Scientist: The target is an HMG box domain-containing protein from Piromyces sp., possibly a single domain of it.

Target sequence: MSSFQKRRRTPKHPSQPKHPSSAFLFYLREVRSGYVAQHPTKSLGFISKLISKAWKELSDEEKAIYVKKSEEDKIRYNNEKKIWEEEMAKKKNNSNC

Starting minibinder: MSKRTILTILKRMMKIIWSLIEYYEERAQEEDEEESEEIEEIIMKMLKILESLDDIYEIVKSQ

Here is the predicted structure of the unmutated complex.
Amino acid sequence: MSSFQKRRRTPKHPSQPKHPSSAFLFYLREVRSGYVAQHPTKSLGFISKLISKAWKELSDEEKAIYVKKSEEDKIRYNNEKKIWEEEMAKKKNNSNC
Amino acid sequence: MSKRTILTILKRMMKIIWSLIEYYEERAQEEDEEESEEIEEIIMKMLKILESLDDIYEIVKSQ
């Protein structure tokens, strides 16, 4: 047994931009701490039920706030990714300065 | 195993799942688009597990 294969991972470069978040994740991060603070005697499972129920009960207009945040985040990501890729290409071309 | 011990274990399980959800939220931002979508599905399933653990907790508590 002399051969050995490492599964190649493609770890993110440290300067690579963060992937965009979904509307639900924006909602979850925004409301989580408030729900925890409002229900100090409740289990985390109970609090999770409240958060999930509230998300399902949001009107389309109310959800649109988080959908817009998610869409803006996708635009941010695409712009940052383009800049990052250009900077990586510049580093290859300028290595002999 | 006492009712009190079972309820304590269930609360610990809920804390563990909650912490995993927070971990995966951060990981979803760090991965490629395909992995990020799978990670969000994992988060949704873990929220369901967390809710089910509370259902079990309330049943045991009421006994």

All structures and effects on binding here are computed, not measured.

What happens with binder Met44 to Tyr, in helix 2?

Colleague: Met44 rests against target Phe24. The replacement is computed to be unfavorable, so the starting design remains the parent, the one we build on. The tyrosine finds no steady contact, which suggests that in this pose a rigid ring fits less easily than flexible methionine.

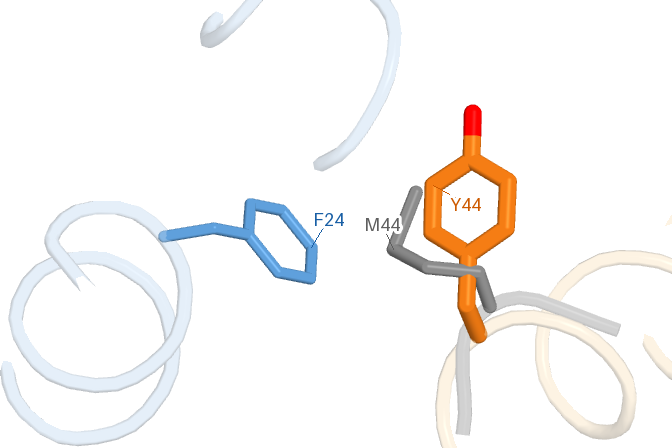
Binder Met44 to Tyr beside target Phe24, with the old side chain gray, the new one orange and target residues blue. Here and below, any dashes link polar atoms that lie close in one sampled model; some don't hold up in repeat predictions, and the text doesn't count them.

Scientist: What about Met14 to Phe, Glu25 to Thr and Glu30 to Gln, in the binder's helix 1?

Colleague: Met14 touches target Ser43, Glu25 forms a salt bridge with target Arg32, and Glu30 hydrogen-bonds through backbone with target Lys12. Predicted binding is greatly reduced. The candidate cannot be placed reliably on the target, and no single replacement can be blamed.

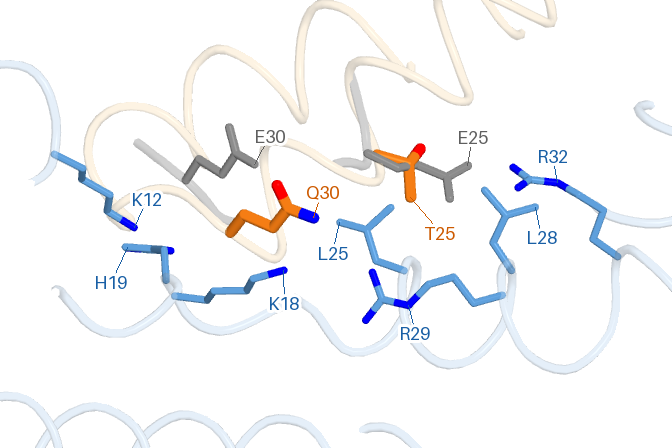
Binder Glu25 to Thr and Glu30 to Gln, overlaid on the parent's pose near target Lys12 and Arg32.

Scientist: And binder Gln29 to Glu, Asp32 to Thr and Leu50 to Met?

Colleague: Gln29, in helix 1, meets target Lys12, Lys18 and His19. Asp32, in the loop, grazes target Thr10 and His19, while Leu50, in helix 2, lies against target Leu44, Gly45 and Ser48. This is expected to be a weaker binder. Its pose is uncertain, so contacts cannot explain why.

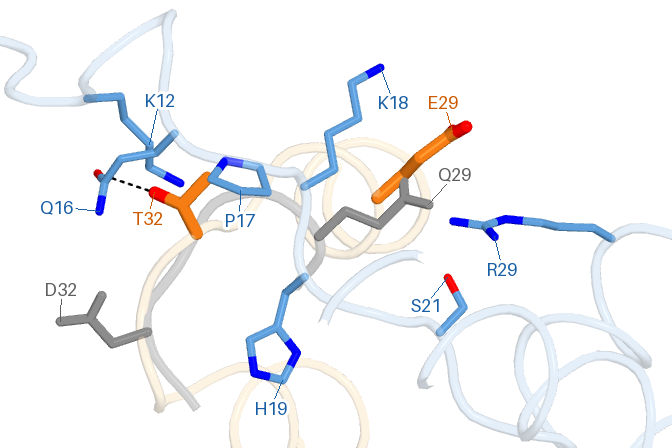
Binder Gln29 to Glu and Asp32 to Thr near target Lys12, Lys18 and His19.

Scientist: Suppose the binder's helix 1 takes Glu25 to Leu and Ala28 to Glu.

Colleague: Glu25 pairs with target Arg32, and Ala28 only brushes target His19 and Leu25. Predicted binding is improved, and this becomes the parent. The pose shifts: binder Leu25 settles against target Leu28, Arg29 and Arg32, while binder Glu28 forms salt bridges with target Lys18 and Arg29 and a hydrogen bond with Ser21. Leucine probably suits the nonpolar stems of the arginines, and glutamate the nearby positive charges, though their contributions aren't separated.

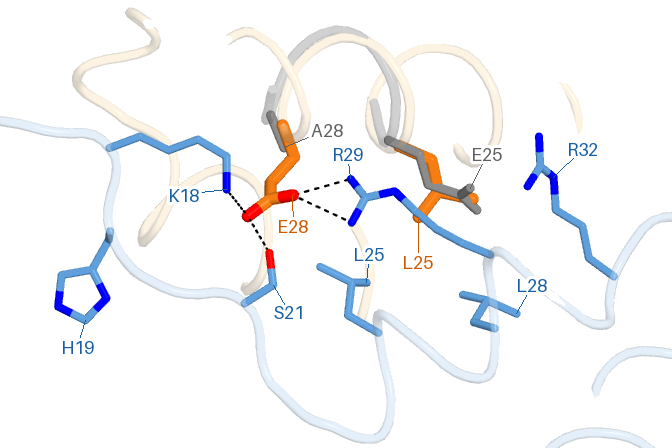
Binder Glu25 to Leu and Ala28 to Glu near target Lys18, Leu28, Arg29 and Arg32, with the old binder overlaid on the new pose.

Scientist: How do binder Trp18 to Ile, Glu28 to Leu and Asp55 to Asn fare?

Colleague: Trp18, in helix 1, covers target Arg32, Val36 and Leu44. Glu28 has those salt bridges, and Asp55, in helix 2, pairs with target Lys49. The set is predicted to be very harmful. No dependable pose emerges; losing a broad aromatic surface along with charge pairing is a plausible cause.

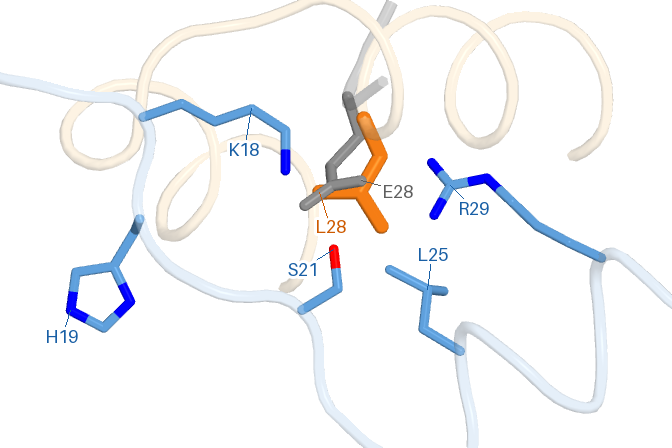
Binder Glu28 to Leu, overlaid on the parent's pose near target Lys18, Ser21 and Arg29.

Scientist: What of binder Lys15 to Arg, Gln29 to Glu and Met44 to Tyr?

Colleague: Lys15, in helix 1, touches target Leu44, Gln29 now leans on target Arg29, and Met44 meets target Phe24. The combination is computed to be strongly unfavorable. With the binder's placement unresolved, the cause stays open.

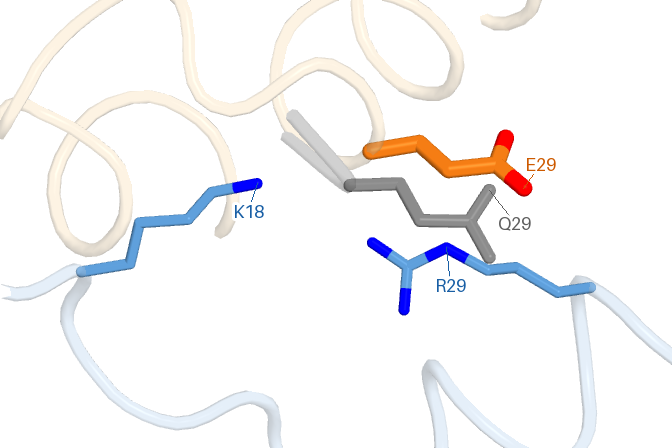
Binder Gln29 to Glu near target Lys18 and Arg29.

Scientist: And binder Leu50 to Phe alone?

Colleague: Leu50 sits against target Leu44, Gly45 and Ser48. Predicted binding is sharply reduced. There is no trustworthy pose, but since phenylalanine is also hydrophobic, the likely trouble is size or shape so close to the target helix.

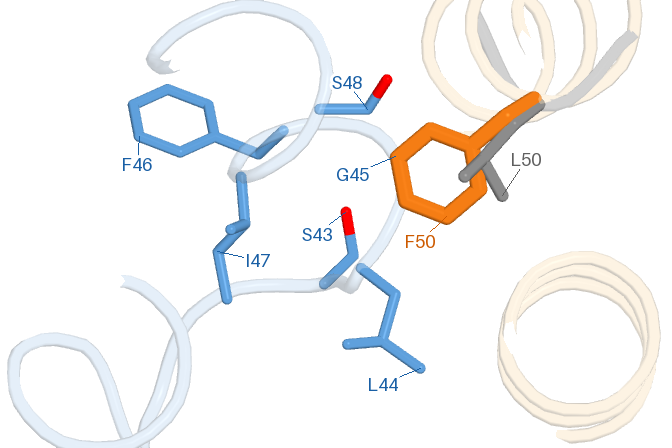
Binder Leu50 to Phe, overlaid on the parent's pose near target Leu44, Gly45 and Ser48.

Scientist: What about binder Leu50 to Lys, with Glu30 to Arg?

Colleague: Leu50 occupies that same patch, while Glu30 only skims target Lys18. This candidate is expected to be a much weaker binder. Its position is unclear too. Burying a charge in place of leucine could be costly, although the arginine may contribute.

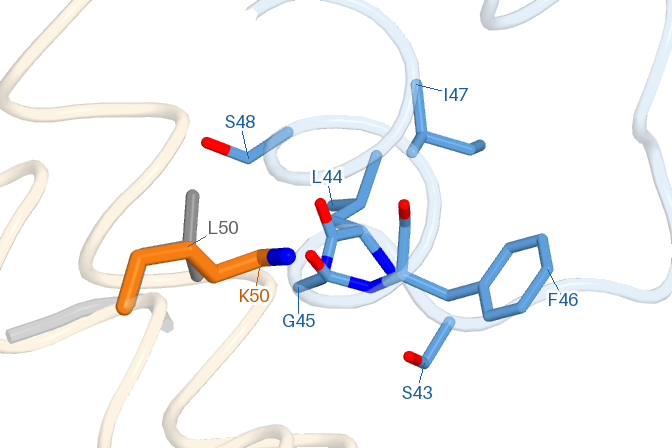
Binder Leu50 to Lys, overlaid on the parent's pose near target Leu44, Gly45 and Ser48.

Scientist: Take Ser36 to Leu, Glu40 to Leu and Glu51 to Tyr, along the binder's helix 2.

Colleague: Ser36 hydrogen-bonds to the backbone of target His19, Glu40 to the backbone and side chain of target Ser22, and Glu51 lies along target Lys49. Together they are predicted to be very harmful. No reliable complex forms in the model. Leucine side chains cannot make those hydrogen bonds, which may be part of the reason.

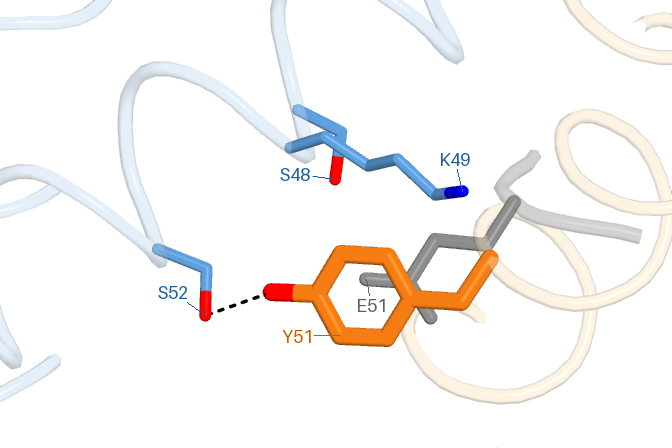
Binder Glu51 to Tyr near target Ser48, Lys49 and Ser52.

Scientist: What does Asp32 to Gly do in the binder's loop?

Colleague: Asp32 has no lasting contact with the target in this parent. The replacement is computed to be favorable and is carried forward. Gly32 merely brushes target Lys12, but binder Gln29 gains hydrogen bonds with target His19 and Ser21, while some contacts go, including binder Glu28's salt bridge to target Lys18. Glycine's flexibility may let neighboring residues settle differently.

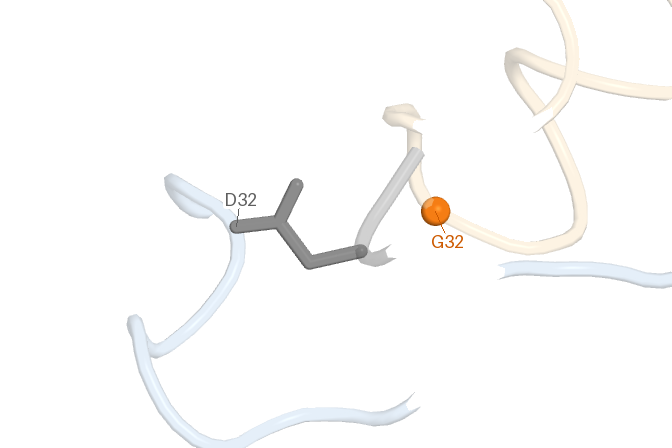
Binder Asp32 to Gly, with the old binder overlaid on the new pose and no target residue close enough to draw.

Scientist: How about binder Lys11 to Arg, Met14 to Gln and Asp54 to His?

Colleague: Lys11, in helix 1, grazes target Thr41 and Ser43, and Met14 rests on target Ser43 and Leu44. Asp54, in helix 2, hydrogen-bonds to target Ser43, touches Gly45 and Phe46, and pairs with Lys49. Predicted binding is greatly reduced. Arg11 stays peripheral, Gln14 trades packing for hydrogen bonds to target Ser43 and Gly45, and His54 keeps its neighbors without the salt bridge. Either the lost packing or the lost charge could matter.

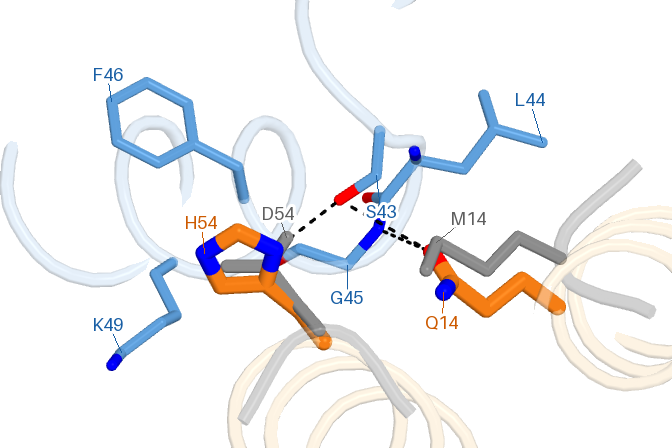
Binder Asp54 to His and Met14 to Gln near target Ser43, Leu44, Gly45 and Lys49.

Scientist: And binder Leu25 to Gln, Glu28 to Ala and Glu31 to Met?

Colleague: Leu25 lies against target Leu28, Arg29 and Arg32, Glu28 engages target Ser21, Leu25 and Arg29, and the loop's Glu31 skims target Lys12 and His19. The set is computed to be strongly unfavorable. Gln25 has just a hydrogen bond to target Arg32, Ala28 hardly reaches target Lys18, and Met31 finds no steady partner. Stripping the patch around target Arg29 probably explains much of this.

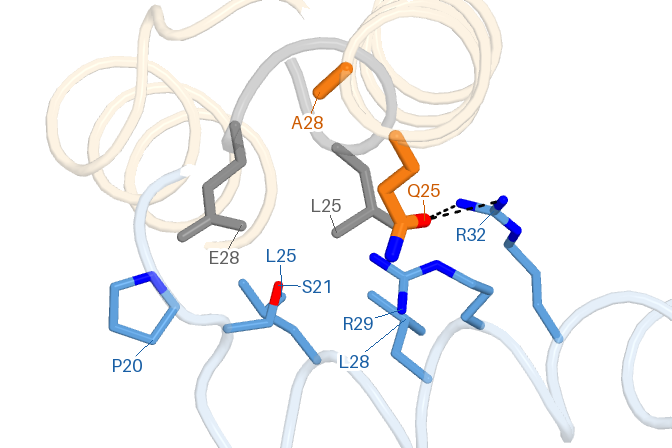
Binder Leu25 to Gln and Glu28 to Ala near target Ser21, Leu28, Arg29 and Arg32.

Scientist: What about binder Glu51 to Ile?

Colleague: Glu51 runs alongside target Lys49 and hydrogen-bonds to target Ser52. A much weaker binder is expected. The pose is uncertain, but a branched, nonpolar side chain seems poorly matched to this polar, positively charged spot.

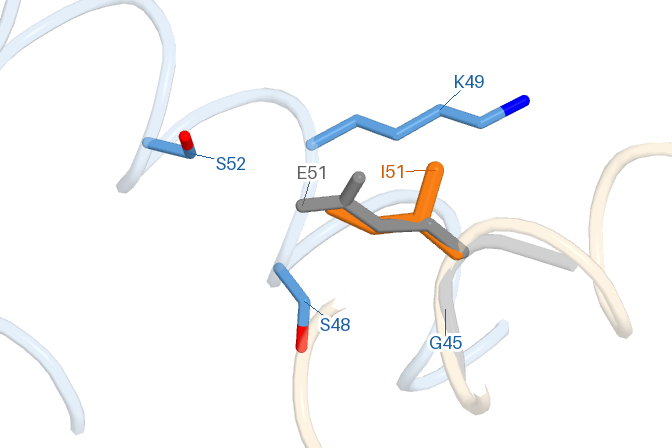
Binder Glu51 to Ile near target Ser48, Lys49 and Ser52.

Scientist: And binder Leu25 to Gln by itself?

Colleague: That leucine contacts target Leu28, Arg29 and Arg32. Even alone, the replacement is predicted to be very harmful, and it leaves no convincing pose. The site appears to prefer leucine's nonpolar bulk to a polar amide.

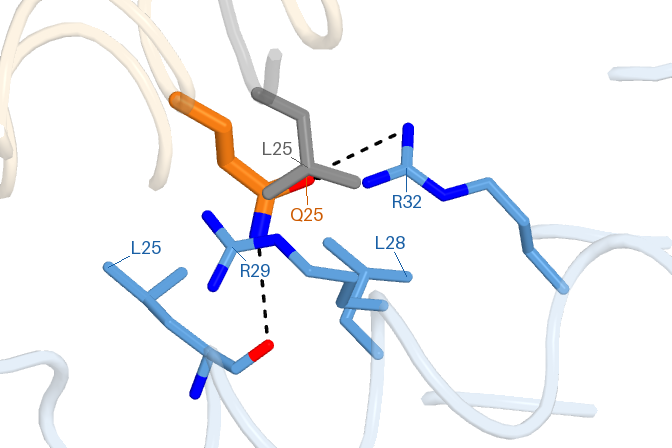
Binder Leu25 to Gln near target Leu25, Leu28, Arg29 and Arg32.

Scientist: What comes of binder Lys15 to Arg, Glu33 to Gly and Glu37 to Lys?

Colleague: Lys15 touches target Leu44. Glu33, in the loop, meets target His19 and pairs with target Lys81, while Glu37, in helix 2, has no steady partner. The set is predicted to be helpful and gives the new parent. Arg15 still touches target Leu44, Gly33 bonds backbone to backbone with target Gln16 and Pro17, and Lys37 reaches target His19. Glycine may let the two loops lie together, but no replacement is isolated here.

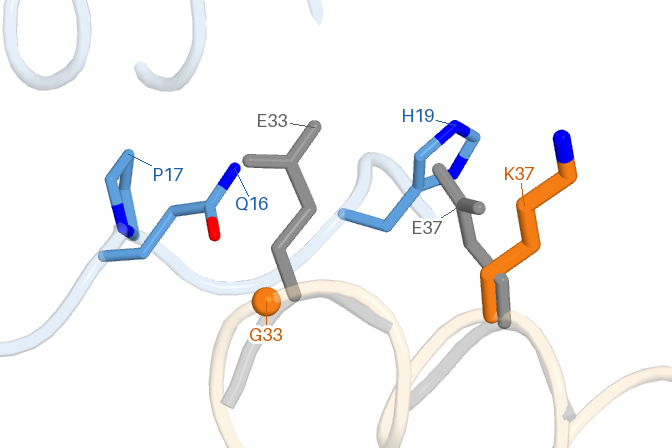
Binder Glu33 to Gly and Glu37 to Lys near target Gln16, Pro17 and His19, with the old binder overlaid on the new pose.

Scientist: How does binder Met44 to Tyr fare on this parent?

Colleague: Met44 still rests on target Phe24. Predicted binding is essentially unchanged, and methionine stays. This time the tyrosine keeps that contact and hydrogen-bonds to target Ser22. The altered pose may accommodate a ring that the starting one did not.

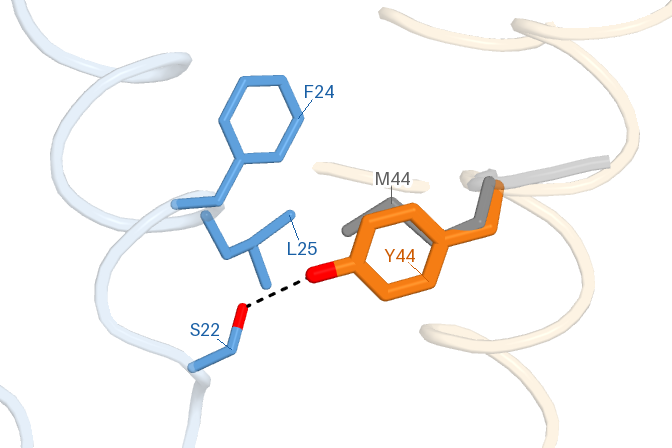
Binder Met44 to Tyr near target Ser22, Phe24 and Leu25.

Scientist: And binder Lys11 to Arg alone?

Colleague: Lys11 now lies against target Ser43. The replacement is predicted to be harmless, with no clear gain, and isn't kept. Arginine adds a hydrogen bond to the backbone of target Thr41, perhaps worth little at an edge where water competes.

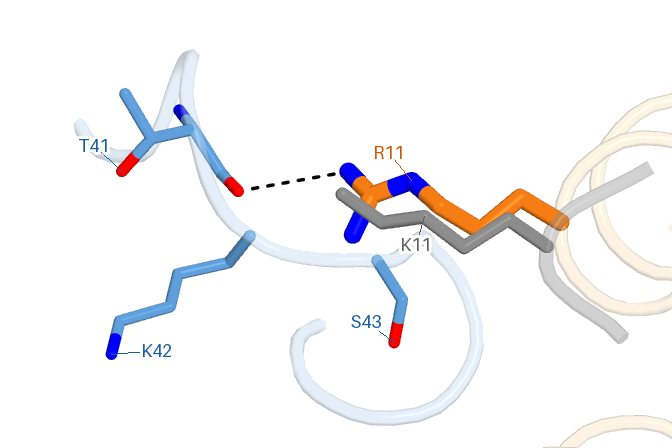
Binder Lys11 to Arg near target Thr41, Lys42 and Ser43.

Scientist: What if binder Lys11 to Arg comes with Glu30 to Lys and Asp54 to His?

Colleague: Lys11 touches target Ser43, Glu30 has no stable contact, and Asp54 meets target Ser43, Gly45, Phe46 and Lys49. Predicted binding is about the same, so the parent stands. Arg11 again reaches target Thr41, Lys30 stays free, and His54 gives up only the salt bridge. This points to Met14 to Gln as the trouble in the earlier candidate with Arg11 and His54, though the parents differ.

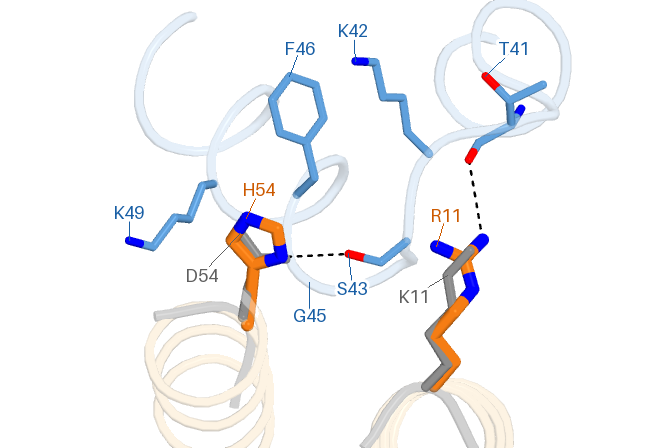
Binder Asp54 to His and Lys11 to Arg near target Thr41, Ser43, Phe46 and Lys49.

Scientist: What about binder Glu28 to Asp and Glu40 to Ile?

Colleague: Glu28 engages target Lys18, Ser21, Leu25 and Arg29, while Glu40 hydrogen-bonds to target Ser22 and touches target Leu25. The pair is computed to be strongly unfavorable. Asp28 keeps the salt bridges but loses target Ser21 and Leu25, and Ile40 touches target His19 and Leu25 without bonding to Ser22. Reach and hydrogen bonding seem to matter beyond charge, though the effects can't be separated.

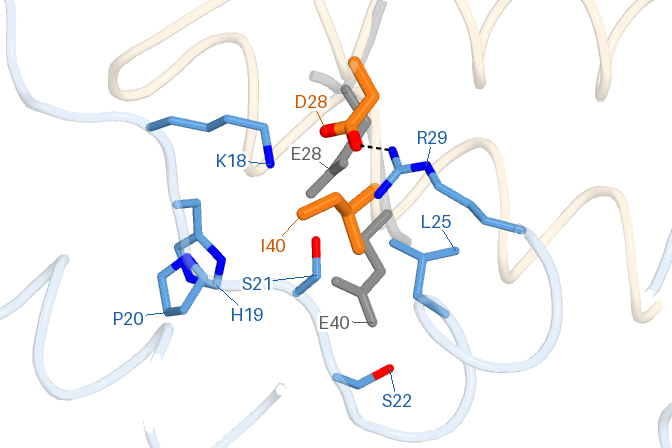
Binder Glu28 to Asp and Glu40 to Ile near target Lys18, Ser21, Ser22 and Arg29.

Scientist: Which design comes out best overall?

Colleague: The current parent, carrying Lys15 to Arg, Glu25 to Leu, Ala28 to Glu, Asp32 to Gly, Glu33 to Gly and Glu37 to Lys. It is expected to be a much stronger binder than the start, and its interface is modelled with confidence.

Final sequence: MSKRTILTILKRMMRIIWSLIEYYLEREQEEGGEESKEIEEIIMKMLKILESLDDIYEIVKSQ

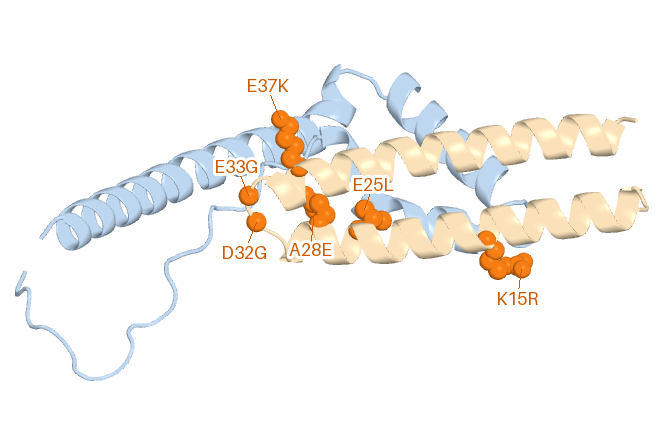
The whole final complex, with the target pale blue, the binder pale orange and side chains that differ from the start as orange spheres.

Scientist: So what does this target want from a binder?

Colleague: The predictions favor well-fitted nonpolar side chains, most clearly binder Leu25 against target Leu28, Arg29 and Arg32, and binder Leu50 against target Leu44, Gly45 and Ser48. Binder Met14 and Trp18 extend that surface, though their evidence comes from combined replacements, and binder Met44 and Leu47 cover target Phe24.

Around these, they favor long, hydrogen-bonding acids: binder Glu28 for target Lys18, Ser21 and Arg29, binder Glu40 for target Ser22, and binder Glu51 for target Lys49 and Ser52. In the binder's loop they favor glycine at 32, and possibly at 33.

They argue against glutamine at binder position 25, phenylalanine or probably lysine at 50, isoleucine at 51, and shortening or removing the acids at 28 and 40. On the final parent, binder positions 11, 30, 44 and 54 tolerate the replacements tried, but extra hydrogen bonds at 11 and 44 bring no predicted gain.